# Changing a minibinder against a bacterial RbsD/FucU transport family protein

Target sequence: MLKGIPSILSPELLKVLMEMGHGDEIVLGDGNFPAASHAKRLVRCDGHGVPELLEAVLALFPLDTYGDQPVSLMAVVPGDPVQPVIWETYGELIGRHLPRAPMGQLERFAFYARAKEAYAIVATSESALYANIILRKGVVT

Starting binder sequence: SAELEAEASSVLQQMADVVLENNRNPGGEEESSERAEQLLERYDYLKGRIYEVYDQMAAEEAAAQ

The predicted pose of the binder on its target:
């Protein structure tokens, strides 16, 4: 039984989640991600960070357990010393739903190419670097 | 108004319930898309009404000063 909807789940986002099929992907983009130029379907989630959005989405979104990589991150580009602490937060949130879920990494241009094929991209105001994440929808078993 | 906002919140909960139903019944997305469009349209209507009420209240308060 659902007990109230977090306000971060807009009606536009809920419609996207209703319409996504098994194997479809959704991108949660950080504040630097070029969402508008890459999205087949753009949802805006301005004013919010990715961890809050991810937690809310995972309550309604079964991760694919039969594919090779239900979760994909954008790899830090060569030469950039950034170590994205936020990925630890993602691991904790995802682990509540799919323990030890593999989180793959895609090189920047491969990530952009995958995002263009995604069902939807959600634009956020997340200020952490390398905070983009792709989720693939599964089925409830 | 509180009644309109409660109704809008109820529409959001109905949308989330449809998402959960779809997760359990793969292949029903087309019928759920039609329901989703109806619910989104209802939500947009309710939000528009809420804004109109607040705009009218603000105009009346300004005129009373």
């Amino acid at each position: 039984m659902l007990k109230g909807i977090p306000s971060i789940l807009s009606p536009e986002l809920l419609k996207v989640l209703m319409e996504m099929g098994h194997g479809d992907e959704i991108v949660l983009g950080d504040g630097n991600f070029p969402a508008a130029s890459h999205a087949k379907r753009l949802v805006r989630c301005d004013g919010h960070g990715v961890p809050e959005l991810l937690e809310a989405v995972l309550a309604l979104f079964p991760l694919d357990t039969y594919g090779d990589q239900p979760v994909s991150l954008m790899a830090v580009v060569p030469g950039d010393p950034v170590q994205p602490v936020i990925w630890e937060t993602y691991g904790e949130l995802i682990g509540r739903h799919l323990p030890r879920a593999p989180m793959g990494q895609l090189e920047r241009f491969a990530f952009y190419a995958r995002a263009k094929e995604a069902y939807a991209i959600v634009a956020t105001s997340e200020s952490a670097l390398y905070a983009n994440i792709i989720l693939r929808k599964g089925v409830v078993t | 108004s509180a009644e309109l906002e409660a109704e809008a919140s109820s529409v959001l909960q109905q949308m989330a319930d449809v998402v959960l139903e779809n997760n359990r019944n793969p292949g029903g997305e087309e019928e759920s898309s039609e329901r989703a469009e109806q619910l989104l349209e209802r939500y947009d209507y309710l939000k528009g009404r809420i804004y109109e009420v607040y705009d009218q209240m603000a105009a009346e308060e300004a005129a009373a000063q």

All structures and outcomes here reflect a computer prediction of the interface, not an experiment.

## Candidate 1

L12V, A36I and Y43L together scored below the starting design and were dropped. Binder Leu12 and Tyr43 had rested against target Pro11, and Ala36 against target Met18. The candidate could not be placed reliably, but it may have covered the proline less well while crowding the methionine.

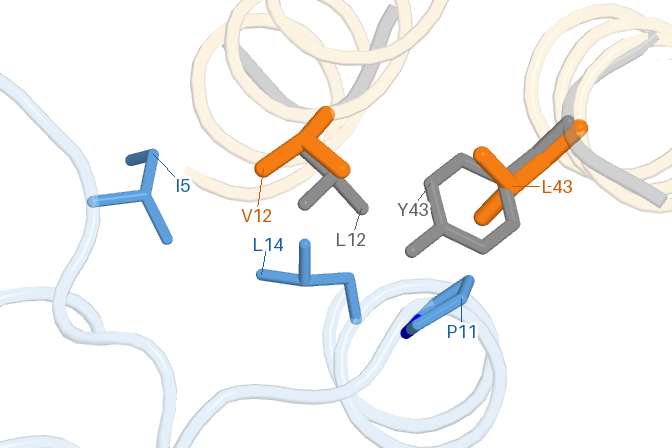
L12V and Y43L are overlaid on the earlier pose, with old side chains gray, new ones orange, and target Ile5, Pro11 and Leu14 blue. In every panel, a dashed line is a polar contact in that particular model; a bond that most other predictions lack is treated as absent in the text.

## Candidate 2

Q13L, A36E and E37D were predicted to impair binding greatly. Binder Gln13 had touched target Ile5, and Glu37 lay near the similarly charged target Glu19. No dependable pose emerged. Aspartate kept that negative charge and Glu36 added another, possibly worsening repulsion.

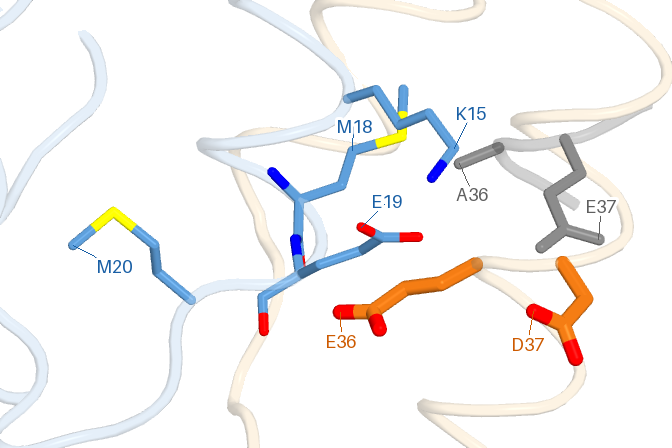
A36E and E37D are overlaid on the earlier pose near target Lys15, Met18 and Glu19.

## Candidate 3

Q13M with E37R was strongly disfavored by the calculation. Arginine at binder position 37 might have attracted target Glu19, and methionine might have suited target Ile5, yet the binder's placement became uncertain. The earlier contacts did not explain this loss.

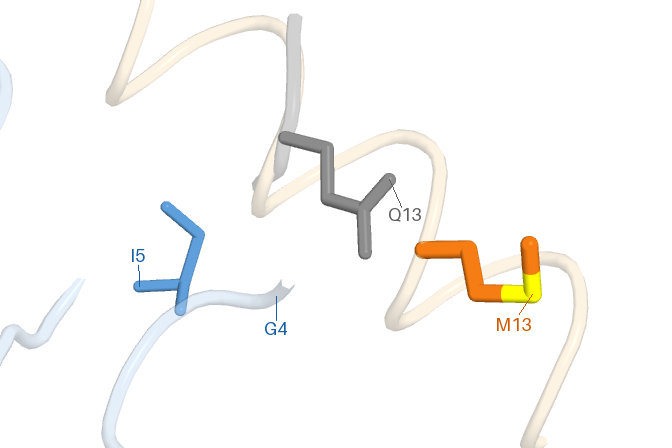
Q13M is overlaid on the earlier pose beside target Gly4 and Ile5.

## Candidate 4

V19I and K47D scored far above the starting design, and this candidate became the working design. In the binder's first helix, Val19 had nestled against target Leu17, Met18 and Leu60. Isoleucine, one carbon larger, kept those partners and reached target Leu14, plausibly filling the hydrophobic patch better. Binder Leu12 also gained contact with target Ile5 and Leu14. Position 47 had no consistent target contact before or after, although its contribution was not tested separately.

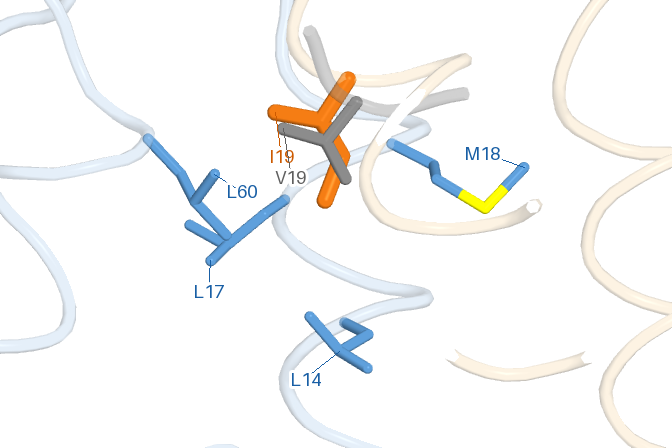
V19I is shown among target Leu14, Leu17, Met18 and Leu60.

## Candidate 5

N23I and E37Y scored far below the working design. Binder Asn23 had hydrogen-bonded to target Lys137 and the backbones of target Leu60 and Val140, whereas Glu37 only grazed target Lys15. An isoleucine side chain cannot form hydrogen bonds, which may explain why no reliable arrangement was found.

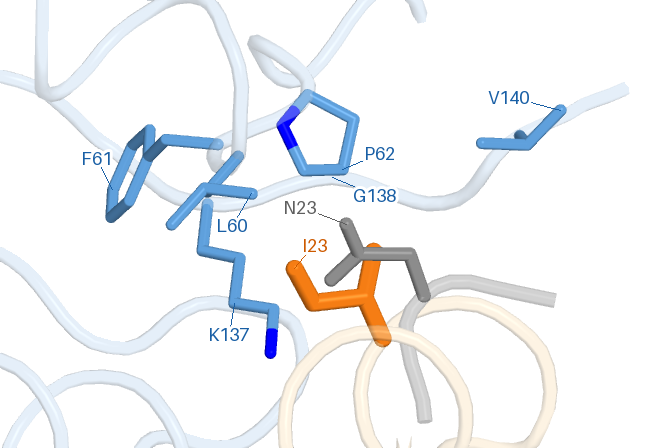
N23I is overlaid on the earlier pose near target Leu60, Pro62, Lys137 and Val140.

## Candidate 6

With L20K and A36L, predicted binding was severely impaired. Binder Leu20 had lain against target Leu60, and Ala36 against target Met18. The new pose was uncertain, but a charge beside the target leucine or extra bulk beside the methionine could have been responsible.

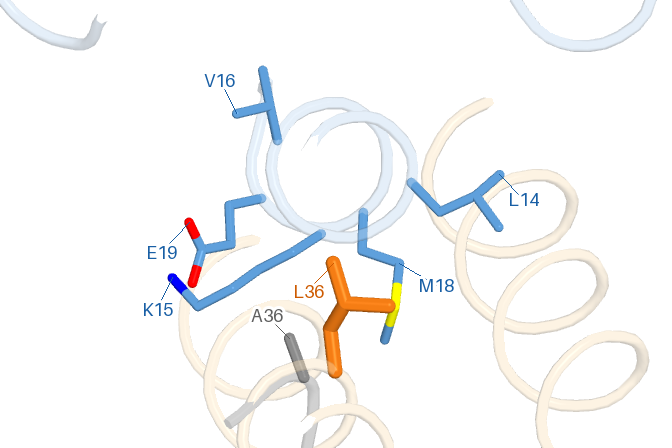
A36L is overlaid on the earlier pose beside target Lys15, Met18 and Glu19.

## Candidate 7

Pairing M15K with A36L was heavily disfavored by the calculation. Binder Met15 had stretched across target Leu14, Lys15 and Met18. Its replacement would bring positive charge to a largely nonpolar spot next to the target's own lysine. Without a trustworthy pose, and with A36L also present, that explanation remained tentative.

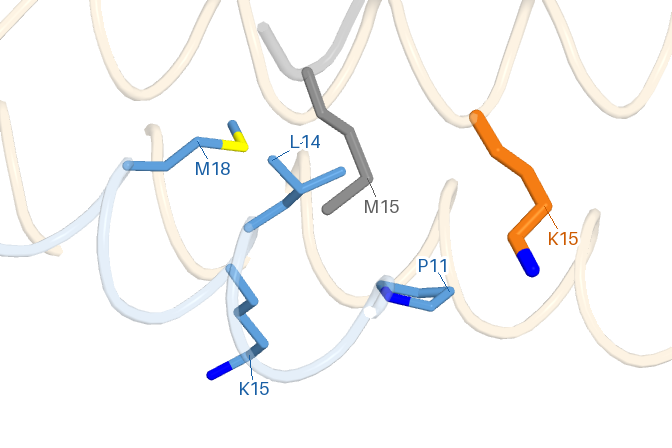
M15K is overlaid on the earlier pose among target Pro11, Leu14, Lys15 and Met18.

## Candidate 8

Q13R, A16L and R35I were predicted to impair binding sharply. Binder Gln13 and Ala16 had both met target Ile5, while Arg35 brushed target Met18. Leucine may have been too large for the alanine's space, though the complex was too uncertain to confirm crowding.

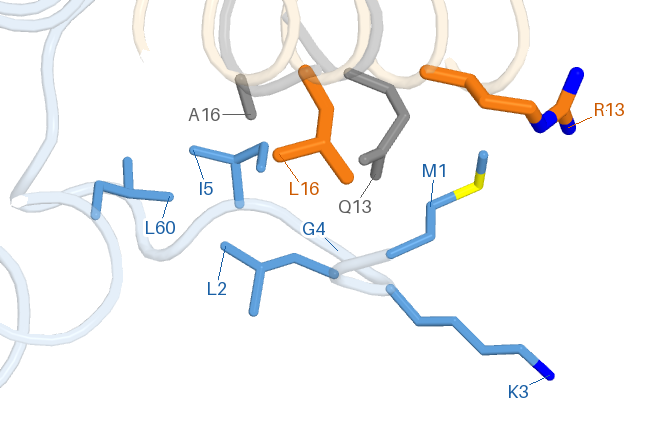
Q13R and A16L are overlaid on the earlier pose near target Met1 through Ile5 and Leu60.

## Candidate 9

L12F plus M15W scored far below the working design. Binder Leu12 had contacted target Ile5, Pro11 and Leu14, sharing the last with binder Met15. Both replacements were hydrophobic, yet the binder found no clear placement. Rigid aromatic rings may fit this surface less well than slimmer, flexible chains.

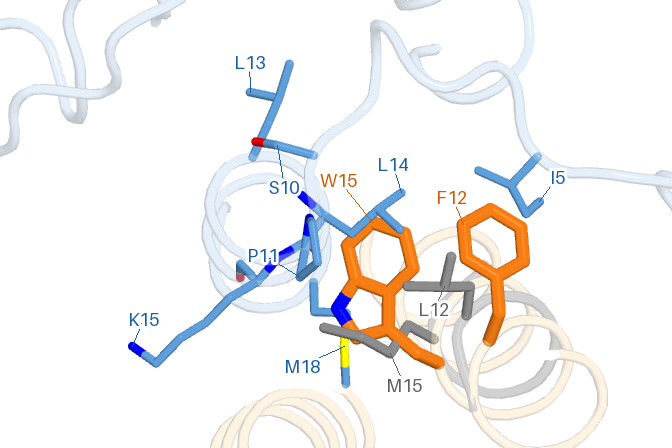
L12F and M15W are overlaid on the earlier pose near target Ile5, Pro11, Leu14, Lys15 and Met18.

## Candidate 10

For Q13M, R24L and S32D, the calculation was strongly unfavorable. Binder Gln13 had touched target Ile5, Arg24 had leaned on target Val140, and Ser32 had skimmed target Met18. New contacts could not be assigned. One possibility is that Asp32 brought unwelcome negative charge near target Glu19.

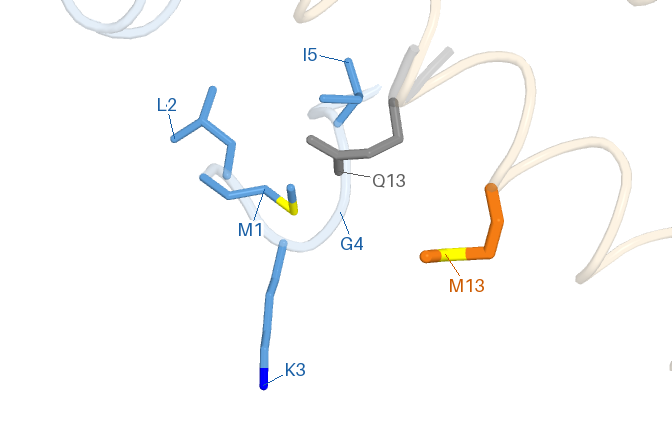
Q13M is overlaid on the earlier pose beside target Met1 through Ile5.

## Candidate 11

M15Y and R24L were predicted to impair binding by a wide margin. They replaced the binder methionine lying along the target helix and the arginine beside target Val140, leaving no credible pose. A ring at position 15 may again have fitted poorly, but R24L could also have been costly.

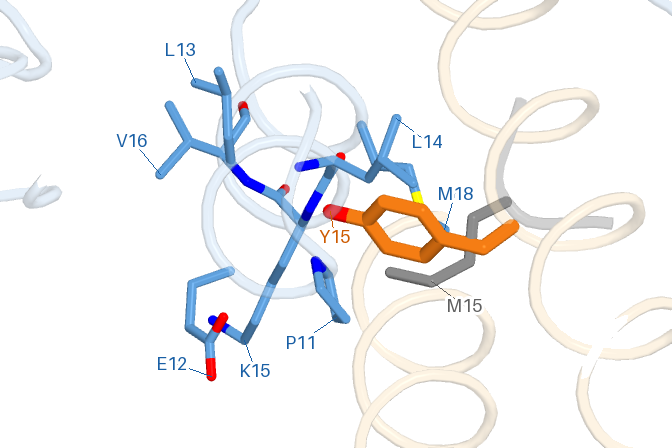
M15Y is overlaid on the earlier pose near target Pro11, Leu14, Lys15 and Met18.

## Candidate 12

Together, E29K and Y43F scored far below the working design. In the binder's second helix, Glu29 had contacted target Glu19, Met20 and Gly21, whereas Lys29 had no lasting partner. Binder Phe43 kept the tyrosine's contact with target Pro11. This suggested position 29 as the cause, although losing the tyrosine hydroxyl may also have mattered.

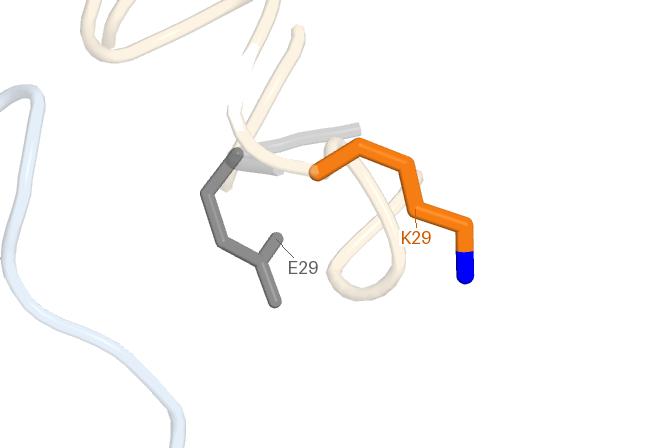
E29K is shown with the old binder overlaid on the new pose and no target residue near enough to draw.

## Candidate 13

L12I, R24Y and P26S were strongly disfavored by the calculation. Binder Leu12 had covered the patch around target Pro11, while Arg24 and Pro26 met target Val140 and Val139, respectively. The candidate's position was unresolved. Altered branching at 12, a ring at 24 or a looser loop without proline could each have contributed.

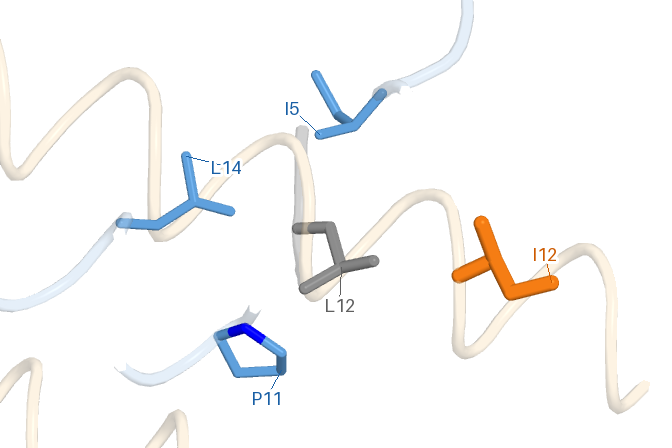
L12I is overlaid on the earlier pose beside target Ile5, Pro11 and Leu14.

## Candidate 14

E5V and S32R were predicted to improve binding, and both entered the working design. Where binder Ser32 had only grazed target Met18, the longer arginine hydrogen-bonded to the backbone of target Glu19. That bond plausibly helped, since binder position 5 made no stable target contact either way. Elsewhere, binder Leu39 reached target Met18, while some contacts disappeared, including that of binder Pro26 with target Val139.

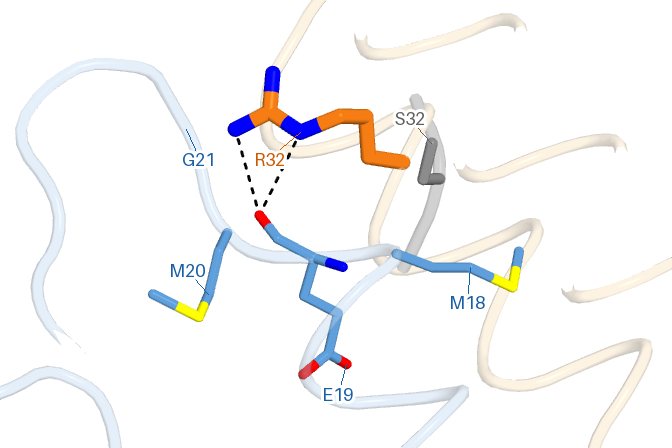
S32R is shown beside target Met18, Glu19, Met20 and Gly21.

## Candidate 15

I19L with N22E scored far below the updated working design. Binder Ile19 had occupied the hydrophobic patch, and Asn22 had hydrogen-bonded to the backbone of target Met18. No convincing pose remained. Leucine branches differently from isoleucine, and glutamate lacks asparagine's hydrogen bond donor, so either might have spoiled the fit.

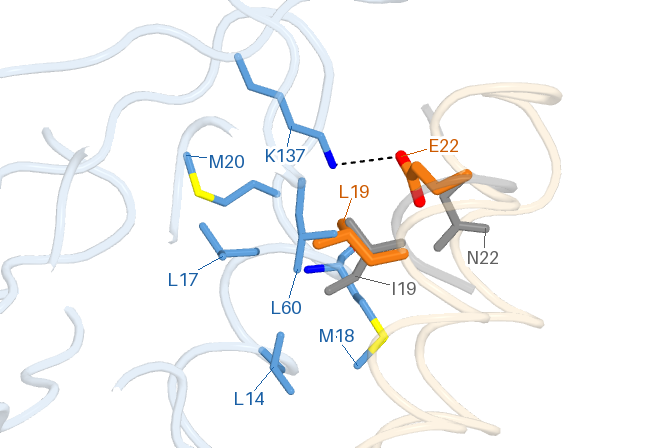
I19L and N22E are shown near target Leu14, Leu17, Met18, Leu60 and Lys137.

## Candidate 16

V18A, S33V and Y54R were favored by the calculation and carried forward. Binder Ala18 retained the valine's contact with target Met18, and Val33 settled against target Glu19, which serine had scarcely reached. Binder Gln13 also gained a hydrogen bond to the backbone of target Leu2, while position 54 still had no regular target partner. Closer packing at 33 may have helped, but no change was isolated.

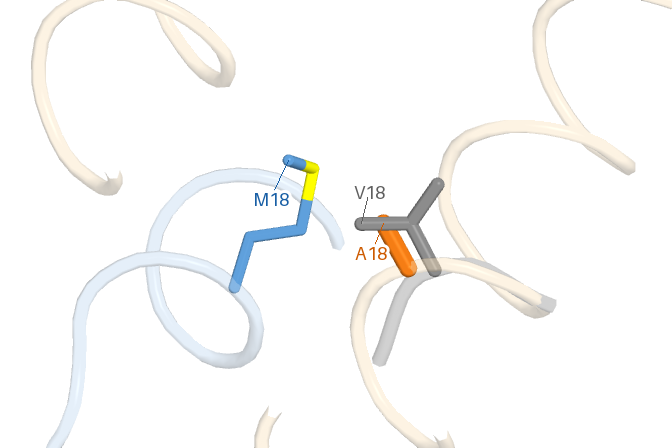
V18A is shown beside target Met18.

## Candidate 17

I19V and R32S, both returns to starting residues, were predicted to impair binding greatly and were discarded. Binder Val19 no longer reached target Leu14, and Ser32 lacked the hydrogen bond to the target Glu19 backbone. Hydrogen bonds from binder Gln13 to target Leu2 and from binder Asn23 to target Val140 also vanished. This supported keeping Ile19 and Arg32 without revealing the share of each.

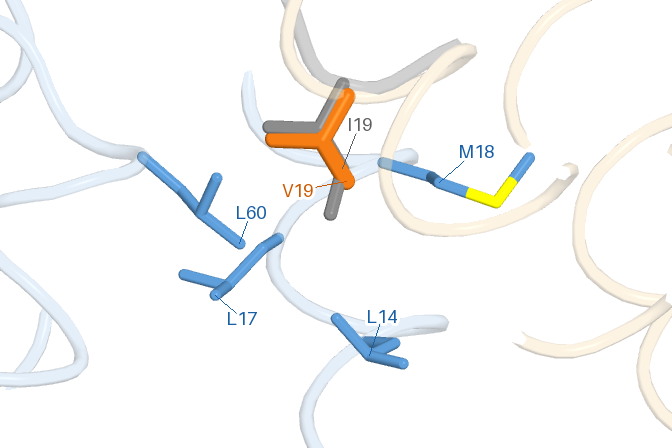
I19V is shown among target Leu14, Leu17, Met18 and Leu60.

## The final design

Candidate 16 was the best overall and scored far above the start, carrying E5V, V18A, V19I, S32R, S33V, K47D and Y54R.

Final binder sequence: SAELVAEASSVLQQMADAILENNRNPGGEEERVERAEQLLERYDYLDGRIYEVRDQMAAEEAAAQ

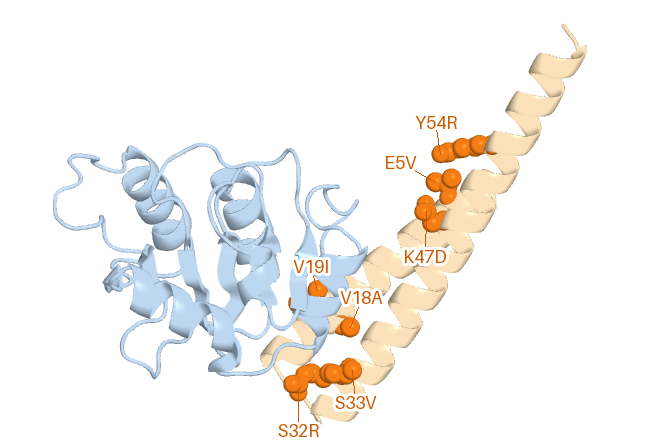
The final complex is shown with the target pale blue, the binder pale orange and side chains that differ from the start as orange spheres.

## What this target wants from a binder

The predictions favored a nonaromatic, hydrophobic face on the binder's first helix. Leu12, Met15, Ile19 and Leu20 together covered target Pro11, Leu14, Leu17, Met18 and Leu60. Isoleucine was the best-supported choice at 19, while alanine sufficed at 18.

Around that core, the favored design used polar side chains to engage the target backbone: binder Gln13 with Leu2, Asn22 with Met18, Asn23 with Leu60, and Arg32 with Glu19. The second helix added packing through Val33, a small Ala36, Leu39, Leu40 and Tyr43.

The calculation disfavored candidates with aromatic rings at binder positions 12 or 15, lysine at 15, 20 or 29, larger residues at 16 or 36, or replacements for Gln13, Asn22, Asn23 or Arg24. Because changes always came in groups, these are patterns to avoid rather than verdicts on single residues.